Biochemist: The target is a zinc ribbon domain-containing protein from a Planctomycetaceae bacterium: MDNPLDQFPLTEAAAAAERANSKGQRLEIEFSSLKKQHQQLRLMCQALWELLRERAKFEDVALTSKMYDIQERQKSAQKQQIACEGCGRDNAANRQKCLYCGAELEDYDPFA

Our starting minibinder has 71 residues: DFEMQRLFLMAILEEAKEEGLKDIQKQAKKALRQNARQARRFKRLLRRLRRLLNGDDDDEEDEEEEEEEDQ

Structure prediction before any mutation:
């Protein structure tokens, strides 16, 4: 029933499989670490908002309205992108080659 | 997530500037830098995940030979 695992794998294929598995485990740890950092920054954001409210007596809707206004300004700025003819993905208009596939961007504007 | 958090911090920074609250301004600017750094790290992790799922072993960029020095 139980096979004793004697030693390390001795074949190249087994070593490659363990390297791939190890990379997956490290990647999972990195995502978990990033998630923790994001949660800590979220708490910092809440603390900053509460301190601002206390000193300036803002209403919650004032912040939400400001966030919406900033978002609308940013949507207008995003219109300066061009689509790659090779892969169809959007790129900044001042790029000469597509970031994703490396094809030349024929419509690029170096002055953008 | 990172986009909404950035919008939230930009709103805090703008309001703190209007009220002249310089200590909150400094902390909001610091938080915005952390948000940008985390967003870039997330993009790198997604790229590494995609390479792993596609079975690509050519991962010289995973060694992080990029040097971000504080000097």
């Amino acid at each position: 029933m139980d096979n004793p695992l004697d030693q390390f794998p001795l074949t190249e294929a087994a070593a490659a499989a363990e390297r791939a598995n190890s990379k997956g485990q490290r990647l999972e740890i990195e995502f978990s670490s990033l998630k923790k950092q994001h949660q800590q920054l979220r708490l910092m954001c809440q603390a900053l908002w509460e301190l601002l409210r206390e000193r300036a007596k803002f209403e919650d809707v004032a912040l939400t309205s400001k966030m919406y206004d900033i978002q609308e300004r940013q949507k207008s700025a995003q219109k300066q992108q061009i689509a790659c003819e090779g892969c169809g993905r959007d790129n900044a208009a001042n790029r000469q080659k597509c970031l994703y596939c490396g094809a030349e961007l024929e419509d690029y504007d170096p002055f953008a | 997530d990172f986009e909404m958090q950035r919008l939230f911090l930009m709103a805090i920074l703008e309001e703190a500037k209007e009220e002249g609250l310089k200590d909150i301004q400094k902390q909001a600017k610091k938080a915005l830098r952390q948000n940008a750094r985390q967003a870039r790290r997330f993009k790198r992790l997604l790229r590494r995940l995609r390479r792993l799922l596609n079975g690509d072993d050519d991962d010289e960029e995973d060694e992080e030979e990029e040097e971000e020095e504080d000097q």

How does it sit?

Structural biologist: All the structures and outcomes here are computed predictions, not measurements. Two binder helices lie against a mostly helical site. The first covers target residues including Cys45, Trp49, Phe58 and Ile70, while the second runs past the target's Leu51, Leu34 and Phe31. Replacements always go into the best binder so far, our baseline.

Biochemist: Are glutamate 15 to leucine, leucine 49 to serine and aspartate 58 to proline an upgrade?

Structural biologist: Yes, a predicted upgrade, and the new baseline. Leu15 gives up a salt bridge to target Lys66 but still touches it, Leu52 and Phe58, and adds Leu63. That greasy patch plausibly prefers leucine. Ser49 largely releases target Leu27 and Phe31, while Pro58 gains target Lys23. No single replacement can take the credit.

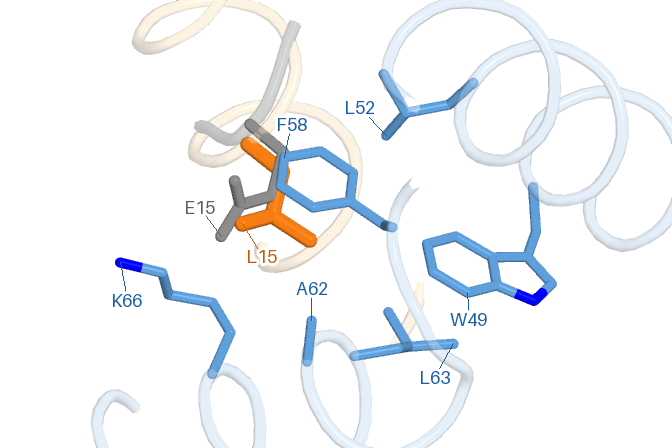
Glutamate 15 to leucine, old side chain gray and new orange, with target residues including Phe58, Leu63 and Lys66 in blue. In every panel, a dashed line is a polar contact in that particular model; only those that persist from model to model count as bonds in the text.

Biochemist: In your view, are leucine 7 to phenylalanine, alanine 11 to valine and aspartate 57 to glutamate a gain or a loss?

Structural biologist: Seemingly a loss, as modelled. Binder positions 7 and 11 both lose target Met67, and position 57 loses its salt bridge to target Lys23. The extra bulk may unseat the first helix.

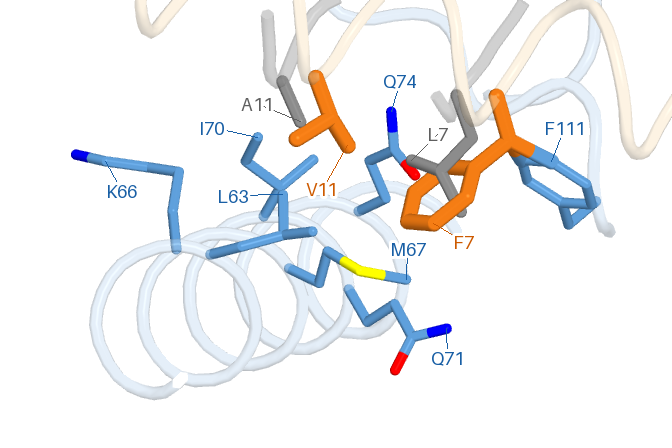
Leucine 7 to phenylalanine and alanine 11 to valine, near target Met67 and Ile70.

Biochemist: Would phenylalanine 8 to glutamine with glutamate 60 to aspartate be a gain or a loss?

Structural biologist: Neither, by prediction, so the baseline stays. Gln8 keeps target Met67 but drops Cys45, Trp49 and Leu63. Binder position 60 has no lasting contact either way.

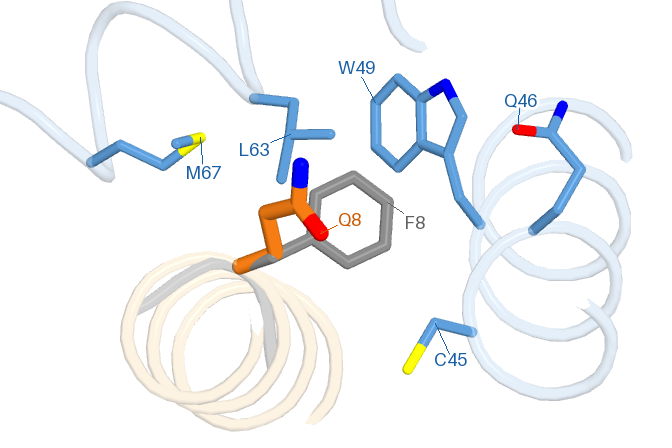
Phenylalanine 8 to glutamine, near target Trp49 and Met67.

Biochemist: Before I order phenylalanine 8 to glutamine alone, does it hurt?

Structural biologist: No, it's predicted to be essentially neutral, and we keep phenylalanine. The same ring contacts vanish, so the contacts don't explain this tolerance.

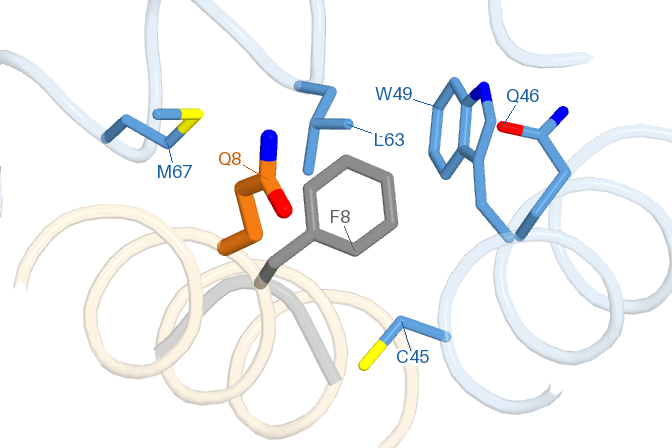
Phenylalanine 8 to glutamine, near target Cys45, Trp49 and Leu63.

Biochemist: How's binding affected by phenylalanine 2 to methionine, glutamine 5 to leucine and isoleucine 12 to arginine?

Structural biologist: Very negatively, in the prediction. This design can't be placed reliably, so its contacts are unknown. Ile12 rests on target Leu48 and Trp49 in the baseline, and burying a charge there could be costly, though the other replacements may contribute.

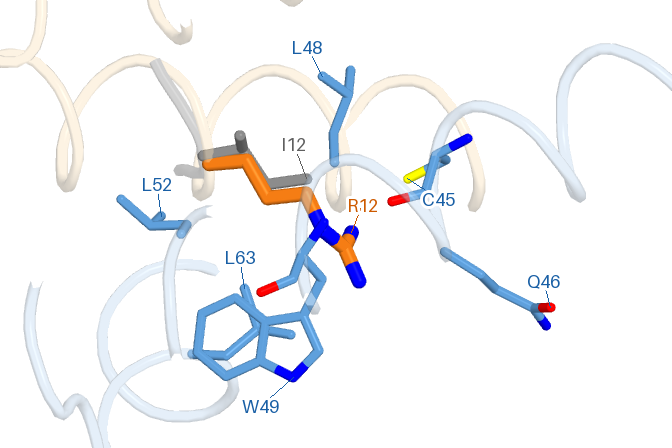
Isoleucine 12 to arginine, with target Leu48 and Trp49.

Biochemist: What do phenylalanine 2 to tryptophan and alanine 11 to leucine do?

Structural biologist: They greatly weaken predicted binding. Trp2 keeps target His38 and adds Leu34, while Leu11 trades target Met67 for Leu63 and Ile70. The binder's Leu7 and Phe8 both lose contacts, suggesting that leucine wedges the helices apart.

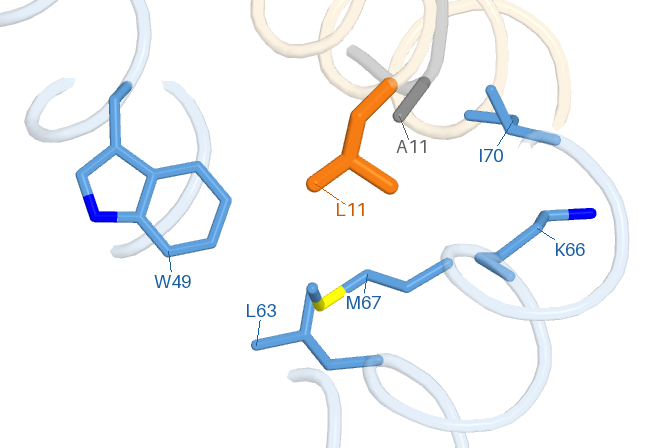
Alanine 11 to leucine, near target Leu63, Met67 and Ile70.

Biochemist: Are methionine 10 to phenylalanine and phenylalanine 42 to tyrosine an upgrade?

Structural biologist: No, a computed sideways move, so neither is kept. Phe10 still meets target Ile70, and Tyr42 still meets target Phe31 and Leu34. Both seem to offer equivalent nonpolar surface.

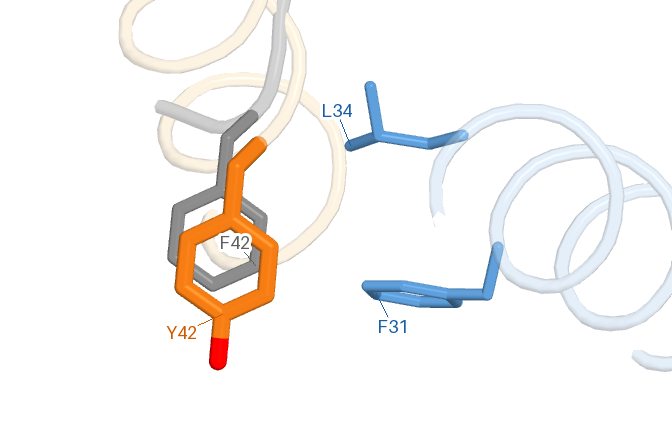
Phenylalanine 42 to tyrosine, beside target Phe31 and Leu34.

Biochemist: Do you see a gain or a loss in phenylalanine 8 to isoleucine, alanine 11 to methionine and glutamate 64 to tryptophan?

Structural biologist: Seemingly a large loss in predicted binding. Ile8 holds none of the ring's contacts, and binder position 64 stays uninvolved. Met11 adds target Trp49 and Ile70, but the binder's Leu7, Met10 and Glu14 each lose packing. Crowding at position 11 is again plausible.

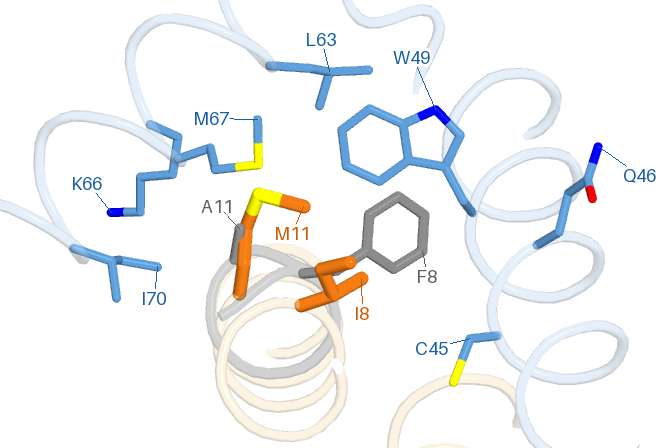
Alanine 11 to methionine and phenylalanine 8 to isoleucine, near target Trp49 and Met67.

Biochemist: Would leucine 7 to isoleucine, leucine 15 to isoleucine and asparagine 35 to glutamine be a gain or a loss?

Structural biologist: A predicted loss. Ile7 keeps the same partners and Gln35 settles onto target Leu41, but Ile15 loses target Leu63. Branching next to the backbone may suit this helix less well.

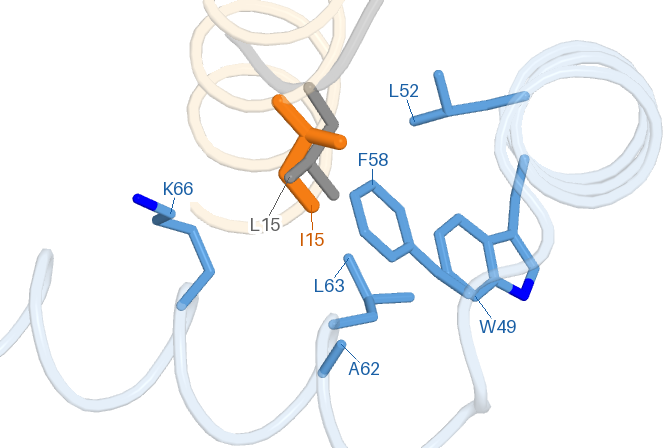
Leucine 15 to isoleucine, near target Phe58 and Leu63.

Biochemist: Before leucine 15 to tryptophan goes on the order sheet, does it hurt?

Structural biologist: Yes, modelled binding suffers. The ring keeps leucine's partners and adds target Trp49 and Ala62, yet binder Ala11 loses target Met67. It is probably too large to fit without disturbing its neighbours.

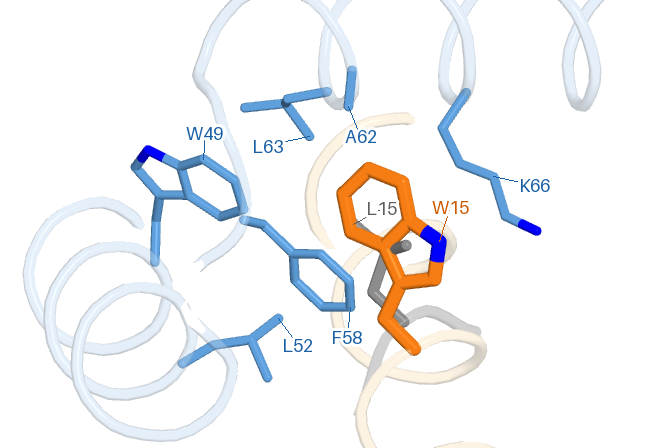
Leucine 15 to tryptophan, near target Trp49, Phe58 and Ala62.

Biochemist: How's binding affected by glutamate 68 to lysine?

Structural biologist: It isn't, really, in the prediction, and the baseline stands. Neither side chain in the binder's tail steadily engages the target, which probably explains why reversing the charge matters little.

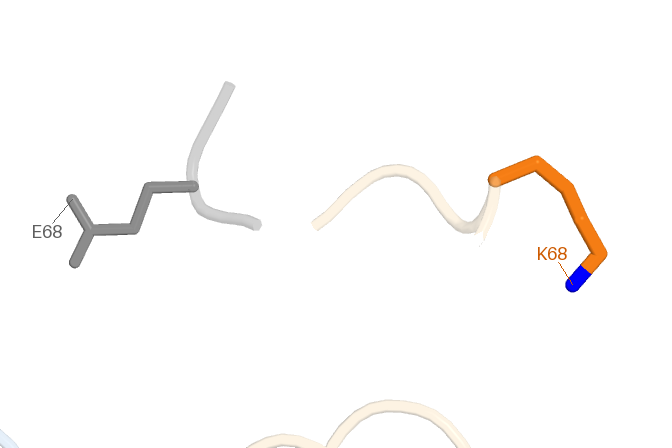
Glutamate 68 to lysine, with the old binder overlaid on the new pose and no target residue close enough to draw.

Biochemist: What do glutamine 5 to tyrosine, isoleucine 12 to leucine and glutamate 14 to aspartate do?

Structural biologist: They weaken predicted binding. Tyr5 trades target Leu41 for His38 and Arg42, while Leu12 keeps the same partners. Asp14 retains the salt bridge to target Arg73 but loses the one to Lys66, along with the Ile70 contact. Its shorter reach may be part of the cost.

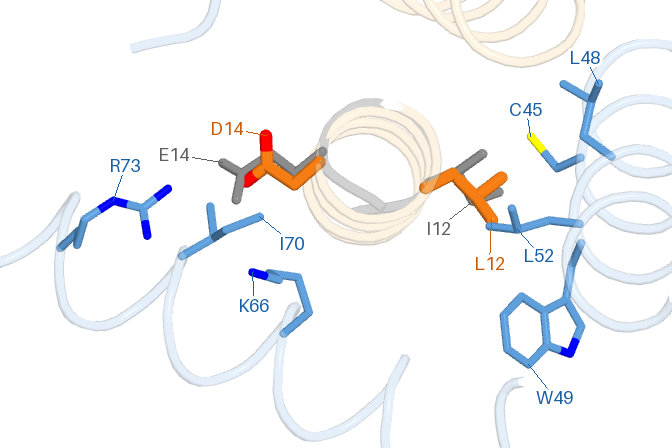
Isoleucine 12 to leucine and glutamate 14 to aspartate, near target Trp49, Lys66 and Arg73.

Biochemist: Are glutamate 19 to alanine and leucine 46 to methionine an upgrade?

Structural biologist: Yes, a computed upgrade, and both enter the baseline. Ala19 keeps target Phe58 and drops Ala56, while Met46 meets target Phe31 just as leucine does. Removing a charge beside a nonpolar patch might help, but the contacts don't settle it.

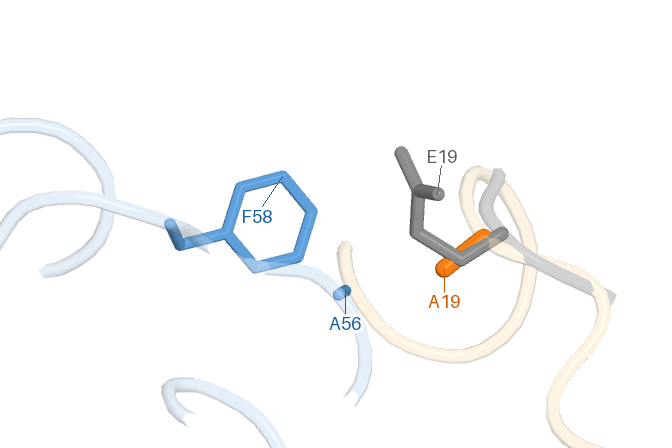
Glutamate 19 to alanine, beside target Ala56 and Phe58.

Biochemist: Would you call glutamine 5 to arginine with phenylalanine 8 to tyrosine a gain or a loss?

Structural biologist: Seemingly a wash, as predicted, so neither carries forward. Arg5 adds hydrogen bonds to target His38 and contact with Arg42, and Tyr8 keeps phenylalanine's partners. The new bonds may merely replace bonds to water.

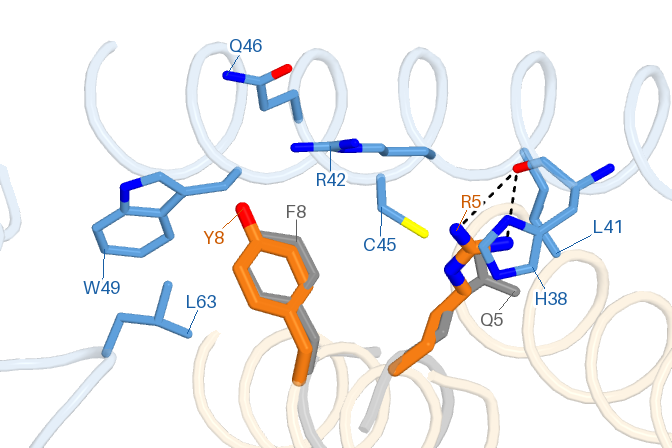
Phenylalanine 8 to tyrosine and glutamine 5 to arginine, near target His38, Arg42 and Trp49.

Biochemist: Would methionine 10 to tryptophan and alanine 16 to tryptophan be a gain or a loss?

Structural biologist: A large predicted loss, with no trustworthy bound arrangement. In the baseline, Met10 lies on target Ile70 and Ala16 just grazes target Leu52. There may be too little room for one or both rings.

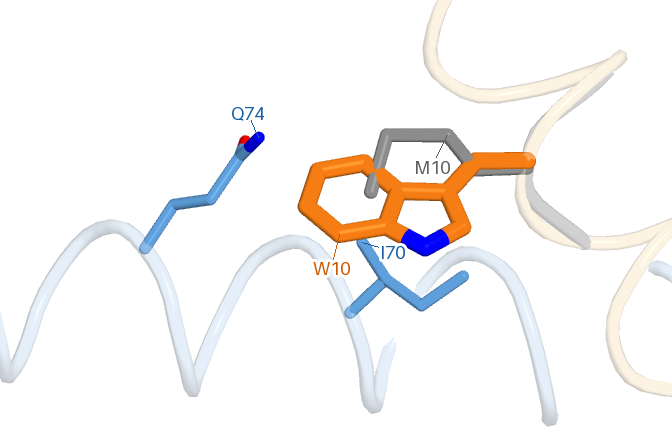
Methionine 10 to tryptophan, with target Ile70 and Gln74.

Biochemist: Before I order aspartate 1 to serine, does it hurt?

Structural biologist: No, it's actually predicted to help, and it joins the baseline. Either residue only brushes target His38, so the contacts offer no explanation.

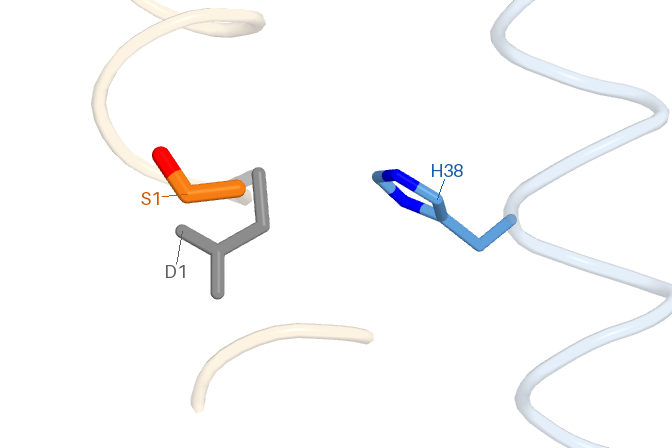
Aspartate 1 to serine, near target His38.

Biochemist: Which design comes out best overall?

Structural biologist: That one, predicted to be far better than the start. It carries Ser1, Leu15, Ala19, Met46, Ser49 and Pro58: SFEMQRLFLMAILELAKEAGLKDIQKQAKKALRQNARQARRFKRLMRRSRRLLNGDDPDEEDEEEEEEEDQ

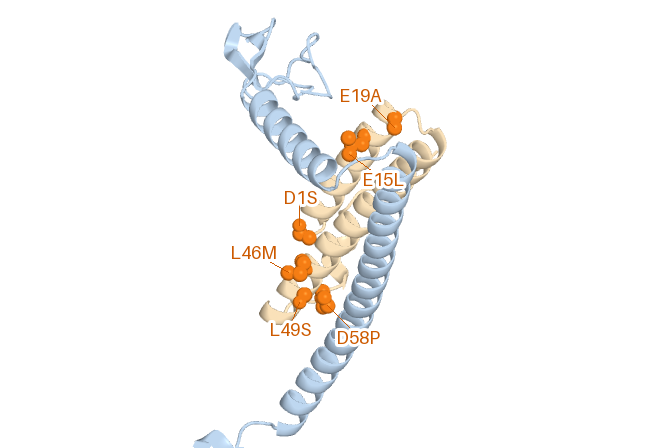
The final complex, target pale blue and binder pale orange, with side chains that differ from the start as orange spheres.

Biochemist: So what does this target want from a binder?

Structural biologist: The predictions favor a closely fitting nonpolar face on the binder's first helix: Leu7 and Ile12, small residues at 11, 16 and 19, and leucine at 15. Beside it, Glu14 is long enough to bridge to both target Lys66 and Arg73. On the second helix, nonpolar Phe42, Leu45 and Met46 cover target Phe31, while Asp23 and Arg41 pair with target Arg55 and Glu30. Serine is preferred to aspartate at binder position 1, and position 8 tolerates glutamine.

They argue against tryptophan at binder position 15. Less certainly, since these replacements come bundled with others, they also disfavor enlarging Ala11, putting arginine at 12, shortening Glu14 and placing tryptophans at 10 and 16. Extra contacts at one position seem a poor bargain when its neighbours lose theirs.